The target was a HicA-family addiction module toxin from an Omnitrophica bacterium, possibly a single domain of the protein: MPPRKPPVLSGRALVKALESLGYQQVSQRGSHVKLKRRYHEGEHTLVVPLHKELDKGTLGSIINRLKKYIPEETILEALQRHK

The starting design was a 94-residue minibinder: DEDDEGLTPEERELRRRVRRLARRRAREAHREVKAIFRERGVRDPELETKVILAVVDEIHLAGRRAAGRGERAAERAIARAQRRLRRKVRRLLR

The predicted pose of the binder on its target:
Amino acid sequence: MPPRKPPVLSGRALVKALESLGYQQVSQRGSHVKLKRRYHEGEHTLVVPLHKELDKGTLGSIINRLKKYIPEETILEALQRHK
Amino acid sequence: DEDDEGLTPEERELRRRVRRLARRRAREAHREVKAIFRERGVRDPELETKVILAVVDEIHLAGRRAAGRGERAAERAIARAQRRLRRKVRRLLR
């Protein structure tokens, strides 16, 4: 099986993937959407730029933040479903 | 986290170690849930994701709650939660 890698996706697709991972949009400032997910003892906040194609560094940084609480495989599967 | 303020350096390091342990066990639990879905022939990616997220959240919660009693207590709490959750998932998909 080939190794898994993050897909190329738009900011809007990333927002939908994050919603499937339990995040909610809480505000938008210009082309940036703020999302939050509540955990039992805290919350995580992410800001997603709504570019037509996300920069790889930006996507990687967001994935790294998500990995703190969500397994990477779960994240990547959600991204693939919503690309 | 906001709630780390007021912790000693030792307490912060303990929480970091427990979080790393919980992440390792959450990766294992992800694979276990997928295996149970596969074993039972359940093809429902949205349900699978919801179940994985719930299981992962409970593992992290178990570790966080037990961390104040030490790393070994957190490891035991995580192991108990993982066993309980595995049984619950198997019952859910029966």
């Amino acid at each position: 099986m080939p190794p898994r890698k993050p897909p190329v996706l738009s900011g809007r697709a990333l927002v939908k993937a994050l919603e499937s991972l339990g995040y909610q949009q809480v505000s938008q400032r210009g082309s940036h959407v703020k999302l939050k997910r509540r955990y039992h003892e805290g919350e995580h906040t992410l800001v997603v730029p709504l570019h037509k194609e996300l920069d790889k560094g930006t996507l990687g940084s967001i994935i790294n933040r998500l990995k703190k609480y969500i397994p990477e495989e779960t994240i990547l599967e959600a991204l693939q479903r919503h690309k | 986290d906001e709630d780390d303020e007021g912790l000693t350096p030792e307490e912060r390091e303990l929480r970091r170690r427990v979080r790393r342990l919980a992440r390792r066990r959450a990766r294992e639990a992800h694979r276990e849930v997928k295996a149970i879905f596969r074993e039972r022939g359940v093809r429902d990616p949205e349900l699978e994701t919801k179940v994985i997220l719930a299981v992962v959240d409970e593992i992290h919660l178990a570790g966080r709650r037990a961390a104040g009693r030490g790393e070994r207590a957190a490891e035991r709490a995580i192991a108990r939660a993982q066993r309980r959750l595995r049984r619950k998932v198997r019952r859910l998909l029966r």

The site combined a nonpolar patch, formed by target Leu21, Tyr69, Ile70 and Pro71, with charged target residues including Arg37, Glu41, Lys68, Glu77 and Arg81. The binder's first two helices lay against this surface. All structures and binding outcomes here came from computation rather than experiment. Each round was built on, and compared with, the parent sequence, meaning the best design up to that point. Every mutation was in the binder.

## Round 1: Asp57 and Glu58

Asp57→Thr and Glu58→Leu removed two negative charges from helix 2. Asp57 had formed a salt bridge with target Arg37 and rested against target Tyr39, while Glu58 only grazed target His40.

The predicted effect on binding was a large reduction, and the parent sequence was kept. The variant could not be placed reliably on the target. Loss of the salt bridge was a plausible cause, although either mutation could have contributed.

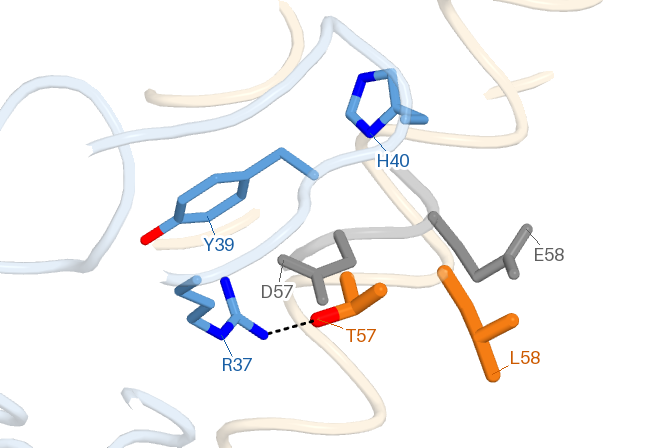
Asp57→Thr and Glu58→Leu, with old side chains in gray, new ones in orange, and target Arg37, Tyr39 and His40 in blue. Only one of the repeated predictions is pictured each time, with dashes for its possible hydrogen bonds; the text goes by what most predictions agree on, which may be fewer bonds.

## Round 2: Arg23

Arg23→Asp reversed the charge of a helix 1 residue that had lain against target Lys68.

Predicted affinity fell sharply. Asp23 scarcely reached the lysine, and new contacts elsewhere, including a hydrogen bond from binder Arg19 to that lysine's backbone, did not compensate. An acid might seem a natural partner for lysine, but the packing offered by a long side chain probably mattered more.

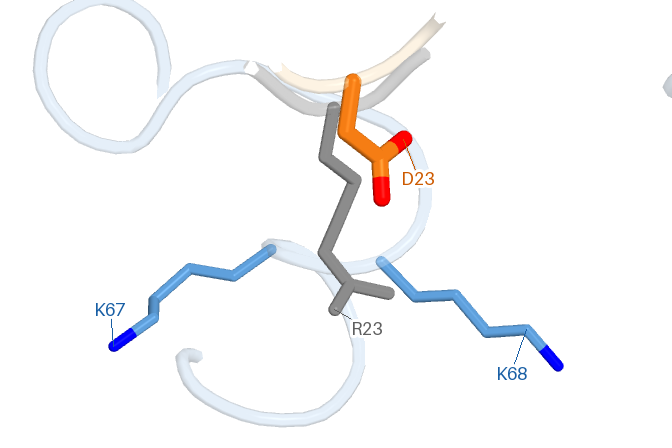
Arg23→Asp beside target Lys67 and Lys68.

## Round 3: Thr49

Thr49→Tyr replaced a small helix 2 residue that had hydrogen-bonded to target Arg81.

The mutation appeared highly detrimental to modelled binding, and no dependable arrangement of the complex emerged. Tyrosine also carries a hydroxyl, but at the end of a large ring, for which there was probably too little room.

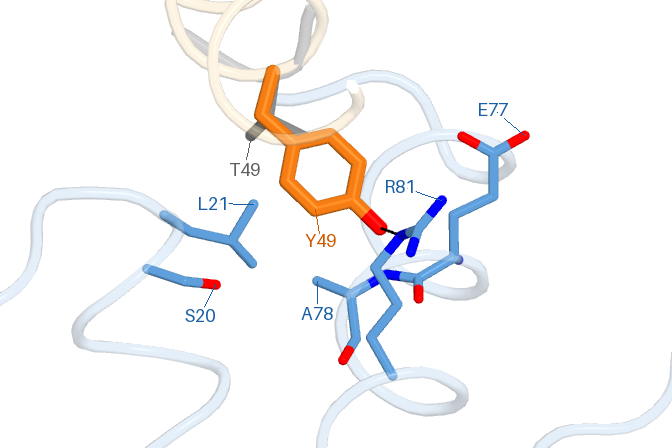
Thr49→Tyr among target Ser20, Leu21, Glu77, Ala78 and Arg81.

## Round 4: Ile52

Ile52→Val removed one carbon from a helix 2 side chain that had packed against target Thr74.

The variant was expected to bind less well than the parent sequence. Val52 made only marginal contact with the threonine, although binder Pro45 now met target Arg81. The extra reach of isoleucine seemed to help fill this part of the interface.

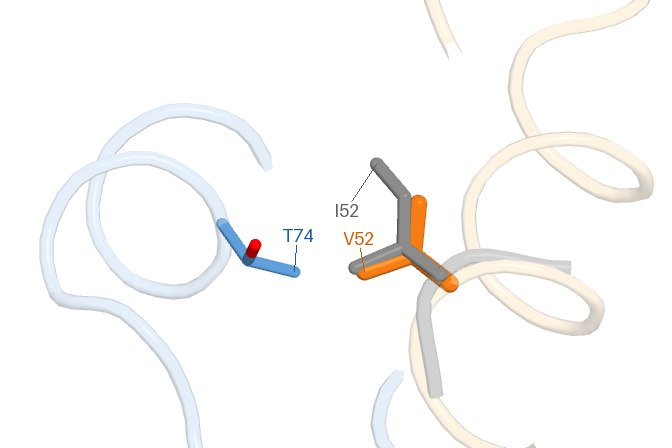
Ile52→Val opposite target Thr74.

## Round 5: Glu58

Glu58→Tyr put an aromatic ring where the glutamate had brushed target His40.

The computed effect was a reduction in binding. Tyr58 found no lasting partner on the target, and so small a change in contacts did not explain the loss.

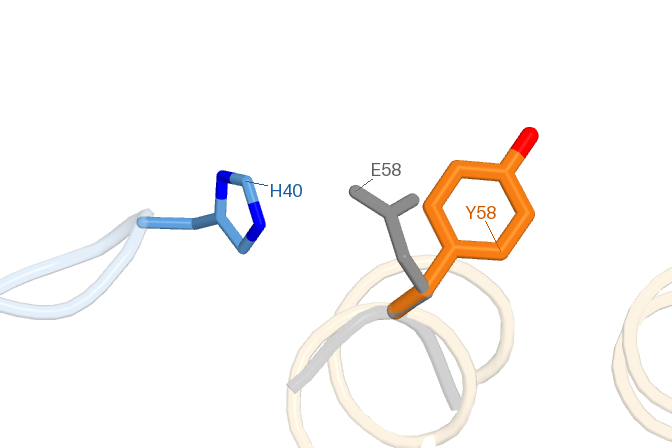
Glu58→Tyr near target His40.

## Round 6: Arg27 and Ile52

Arg27→Ser in helix 1 accompanied Ile52→His in helix 2. Arg27 had lightly touched target Pro71, and Ile52 had rested on target Thr74.

Predicted affinity dropped steeply. Ser27 made no stable contact, His52 only skimmed the threonine, and binder Arg64 lost its salt bridge to target Glu41. A polar ring may have been a poor substitute for isoleucine, but its effect could not be separated from that of the serine.

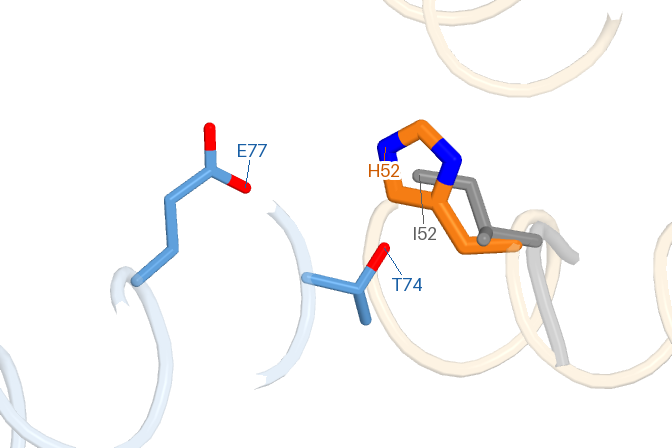
Ile52→His with target Thr74 and Glu77.

## Round 7: Asp57 and Arg65

Asp57→Met and Arg65→Gln both altered helix 2. Asp57 had engaged target Arg37 and Tyr39, whereas Arg65 had hardly reached target Glu41.

The pair appeared severely detrimental to predicted binding, leaving the binder's placement uncertain. As in round 1, the replacement at position 57 could form no salt bridge. This suggested a need for the carboxylate, although Asp57 was never mutated alone.

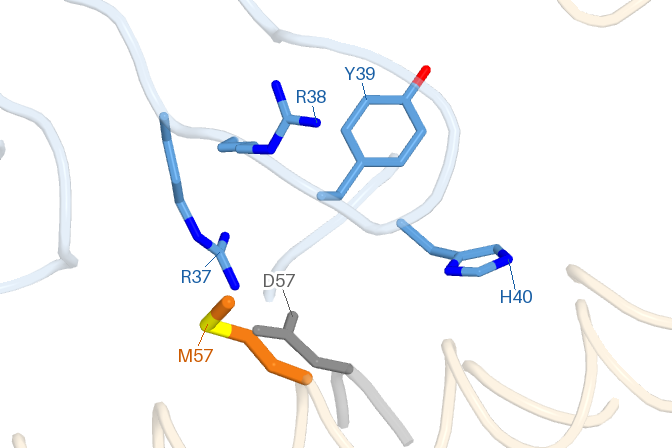
Asp57→Met beside target Arg37, Arg38, Tyr39 and His40.

## Round 8: Arg23 and His60

Arg23→Lys was combined with His60→Ala in helix 2. The original residues had packed against target Lys68 and Tyr69, respectively.

The variant was expected to bind about as well as the parent sequence, which remained the starting design. Lys23 grazed target Lys67 and Lys68, Ala60 had no persistent contact, and binder His30 and Pro45 gained contacts with target Glu73 and Arg81. A long, basic residue apparently served at position 23 where aspartate had not, and the ring at position 60 seemed dispensable in this pairing.

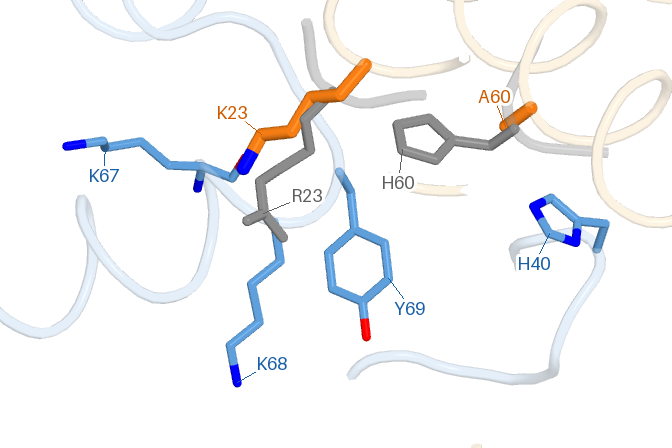
Arg23→Lys and His60→Ala with target His40, Lys67, Lys68 and Tyr69.

## Round 9: Binder Leu21

Leu21→Ala shortened a helix 1 residue that had no sustained contact with the target.

The predicted effect on binding was an improvement, and the variant became the parent sequence. Ala21 also stayed out of the interface. Binder His30 gained a hydrogen bond to target Glu73, while binder Arg64 stopped packing against target Glu41. That hydrogen bond had also appeared in rounds 2 and 8 without a gain, so the contacts offered little explanation. Alanine may have changed how the binder's helices settled together.

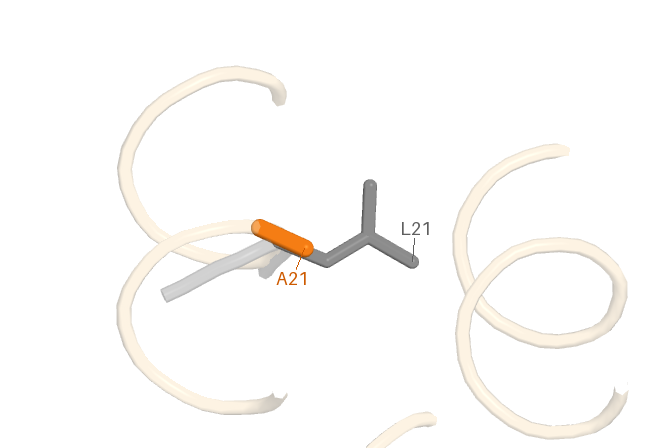
Binder Leu21→Ala, with no target residue near enough to be drawn.

## Round 10: Glu2 and His30

Glu2→Pro, in the N-terminal loop, accompanied His30→Tyr in helix 1. Glu2 had brushed target Glu43. His30 had packed against target Pro71, Glu73 and Thr74, hydrogen-bonding to the last two.

Predicted affinity stayed about the same, and neither mutation was kept. Pro2 had no regular contact. Tyr30 still lay against target Pro71 and Glu73 but hydrogen-bonded to Glu77, suggesting that another polar ring could do similar work through a different partner.

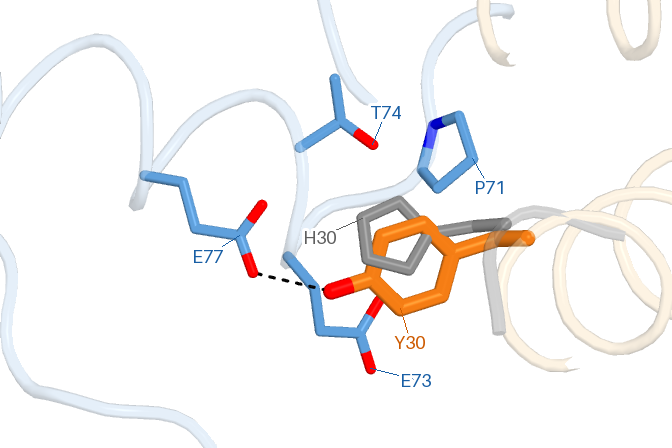
His30→Tyr among target Pro71, Glu73, Thr74 and Glu77.

## Round 11: Leu53 and Glu58

Leu53→Trp and Glu58→Met were made in helix 2. Leu53 had nestled against target Leu21 and Ile70, and Glu58 had made glancing contact with target His40.

The pair appeared very damaging to computed binding, and the complex had no well-defined geometry. Tryptophan probably overfilled the nonpolar patch, although round 5 showed that changing Glu58 could carry its own cost.

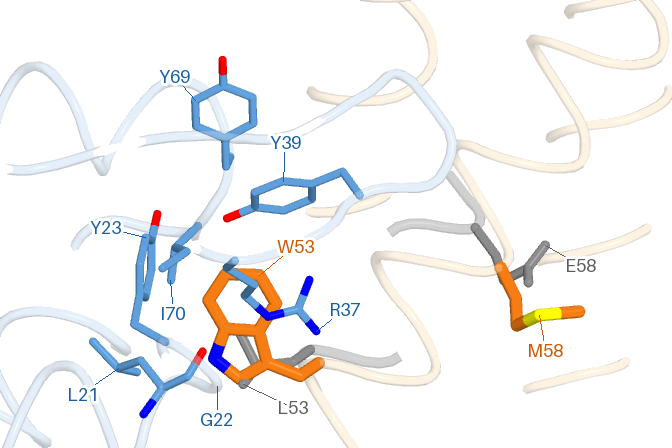
Leu53→Trp and Glu58→Met with target residues including Leu21, Arg37, Tyr39, Tyr69 and Ile70.

## Round 12: Leu61

Leu61→Ala trimmed a helix 2 side chain that had leaned on target His40.

The variant was predicted to bind more weakly than the parent sequence. Ala61 still touched the histidine, so the loss may have reflected a smaller buried surface.

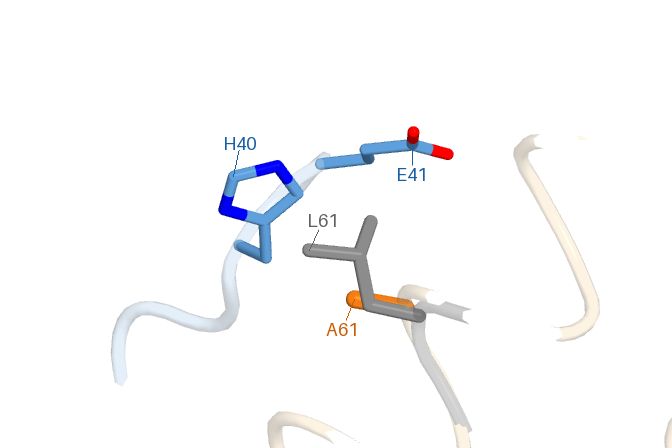
Leu61→Ala beside target His40 and Glu41.

## Round 13: Thr8 and Ile78

Thr8→Ser, in a loop, was paired with Ile78→Met in helix 3. Neither original residue had consistently touched the target.

The modelled effect on binding was an improvement, and both mutations joined Ala21 in the parent sequence. The new residues also lay outside the interface, so contacts did not account for the gain. An effect on the binder's own fold was possible, but neither mutation could be credited individually.

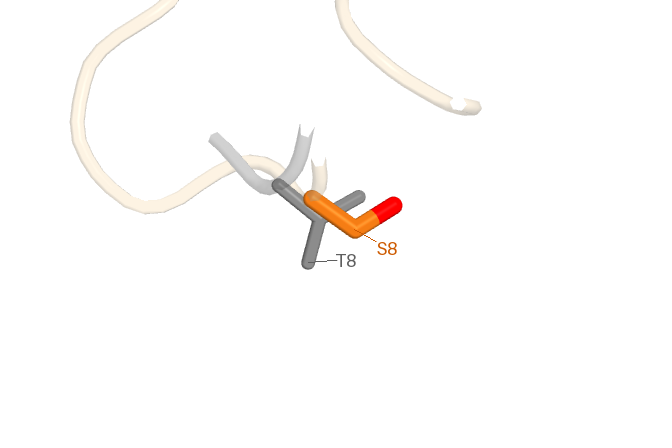
Thr8→Ser, with the old binder superimposed on the new pose and no target residue close enough to be drawn.

## Round 14: Arg27 and Arg64

Arg27→Tyr and Arg64→Ile removed a positive charge from each interface helix. Arg27 had grazed target Pro71. Arg64 had packed against and hydrogen-bonded to target His40, and formed a salt bridge with target Glu41.

Predicted affinity went down. Tyr27 made no lasting contact, and Ile64 only brushed the histidine. Binder His30 and His60 parted from target Thr74 and Tyr69, respectively, although binder Arg19 gained a salt bridge to target Glu41. These scattered changes suggested a shift in the binder's seating, which either mutation could have caused.

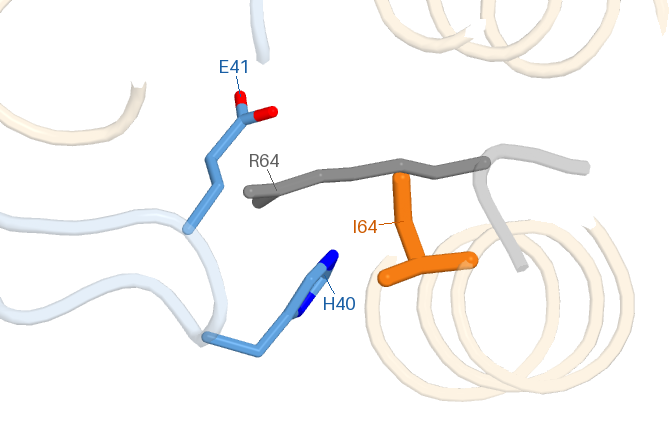
Arg64→Ile opposite target His40 and Glu41.

## Round 15: Glu13 and Leu61

Glu13→Arg, at a helix 1 position outside the interface, was combined with Leu61→Ala, where the leucine had rested on target His40.

The pair appeared inconsequential for predicted binding and was not retained. Arg13 did not engage the target, and Ala61 kept the histidine contact. The cost seen in round 12 may have been offset by Arg13 or by the newer parent sequence, but the contacts did not reveal why.

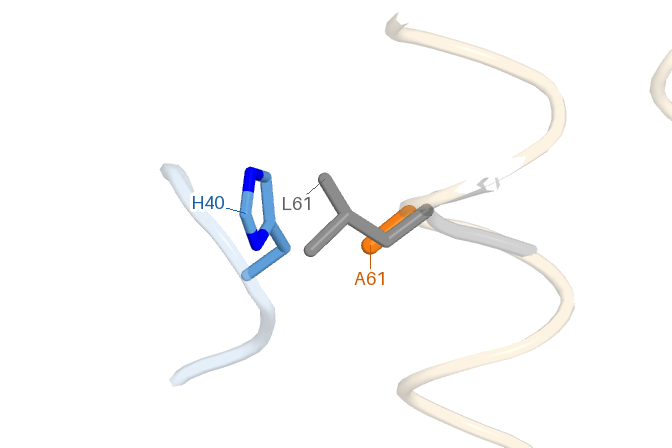
Leu61→Ala next to target His40.

## Round 16: Arg27

Arg27→Phe changed only the residue that had skimmed target Pro71.

The variant was expected to bind worse than the parent sequence. Phe27 had no stable partner, and binder His30 lost its contacts with target Glu73 and Thr74. New salt bridges from binder Lys34 and Arg65 to target Glu73 and Glu41 did not make up the difference. Since every variant lacking Arg27 fared worse, this arginine may have supported the interface indirectly.

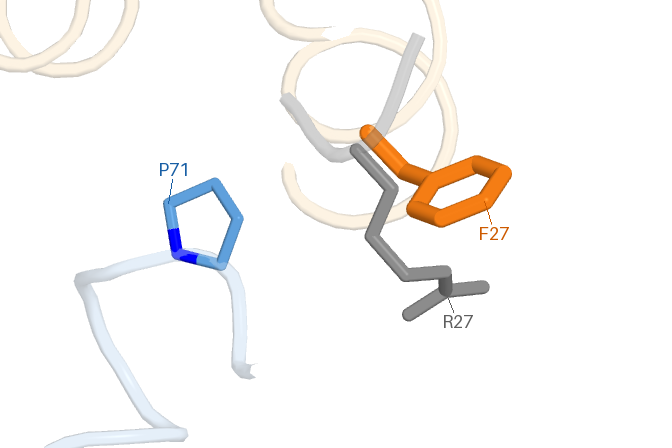
Arg27→Phe near target Pro71.

## Round 17: Thr49 and Arg64

Thr49→Ile and Arg64→Val introduced branched, nonpolar residues into helix 2. Thr49 had hydrogen-bonded to target Arg81, and Arg64 had engaged target His40 and Glu41.

The computed effect on binding was neutral, and the parent sequence stood. Ile49 packed against target Ala78, and Val64 against target Glu41, so new packing may have balanced the lost polar bonds. Position 49 apparently accommodated isoleucine more easily than the bulkier tyrosine.

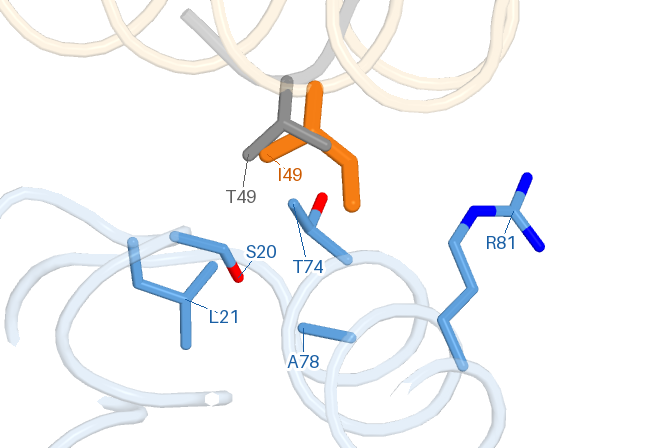
Thr49→Ile among target Ser20, Leu21, Thr74, Ala78 and Arg81.

## Round 18: Ala35

Ala35→Arg added a long, charged side chain at a helix 1 position with no regular target contact.

Predicted affinity was essentially unchanged, and the mutation was not carried forward. Binder Leu61 gained contact with target Glu41, but Arg35 itself found no target partner, probably because it faced solvent.

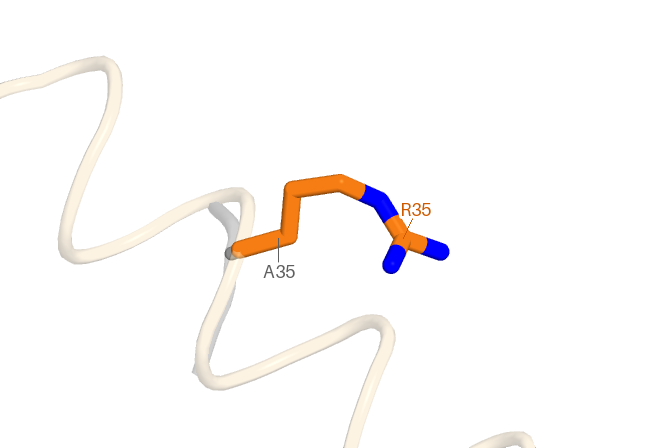
Ala35→Arg, with no target residue within drawing distance.

## Round 19: Ala26 and His30

Ala26→Arg and His30→Arg placed arginines one turn apart in helix 1. Ala26 had just reached target Pro71. His30 had packed against target Pro71, Glu73 and Thr74, with a hydrogen bond to the threonine.

The pair appeared strongly detrimental to modelled binding and was discarded. Yet Arg26 hydrogen-bonded to the backbone of target Lys68 and lay against Tyr69, while Arg30 kept most of the histidine's contacts and added a salt bridge to target Glu77. Among other shifts, binder Pro45 left target Arg81. The contacts did not explain so large a loss, though crowding flexible, positive side chains around binder Arg23 and Arg27 may have been costly.

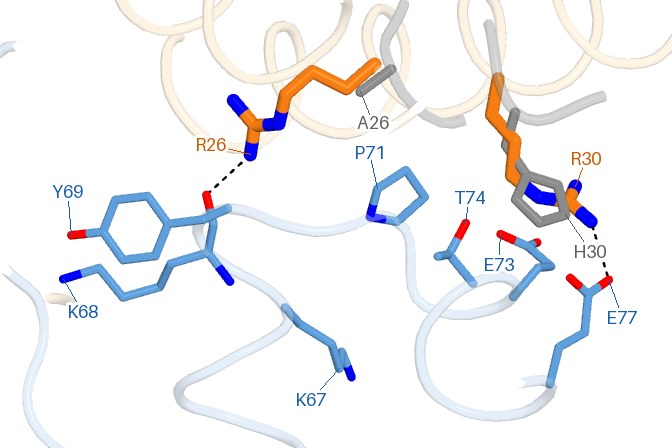
Ala26→Arg and His30→Arg with target residues including Lys68, Tyr69, Pro71, Glu73, Thr74 and Glu77.

## The final design and the target's preferences

The best design was the parent sequence established in round 13: DEDDEGLSPEERELRRRVRRAARRRAREAHREVKAIFRERGVRDPELETKVILAVVDEIHLAGRRAAGRGERAAERAMARAQRRLRRKVRRLLR

It carried Thr8→Ser, Leu21→Ala and Ile78→Met, and was predicted to bind far better than the starting design, with a confidently modelled interface. None of the three residues made sustained contact with the target.

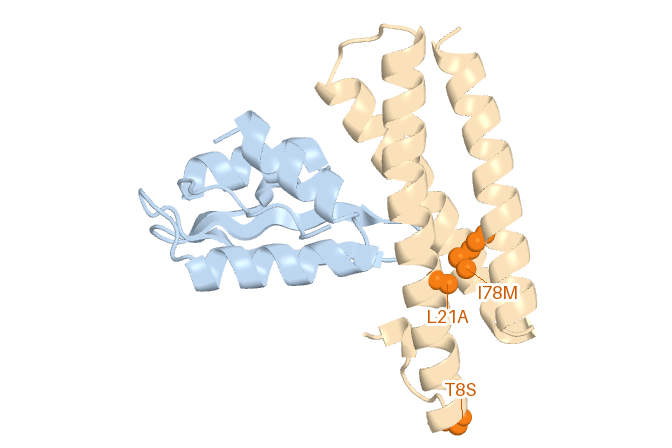
The final complex, with the target in pale blue, the binder in pale orange, and side chains that differ from the start as orange spheres.

On helix 2, the predictions favored a medium-sized nonpolar residue at position 53, against target Leu21 and Ile70, and an acid at 57, opposite target Arg37, although both inferences rested on paired mutations. Val56, never varied, covered target Pro71. Isoleucine was preferred at 52, glutamate at 58 and, less consistently, leucine at 61 beside target His40. Position 49 suited a compact, branched residue, either threonine or isoleucine. His60 and Arg64 contacted the target but could each be replaced within a neutral pair.

On helix 1, the predictions favored a long, basic side chain at 23 beside target Lys68, arginine at 27, and a hydrogen-bonding ring at 30 over target Pro71 and Glu73. Lys34, also never varied, supplied a salt bridge to target Glu77.

The changes to avoid, by these predictions, were large aromatic residues at 27, 49 or 53, aspartate at 23, loss of the acid at 57, and arginines together at 26 and 30. They favored preserving the existing contact residues while making modest changes away from the interface.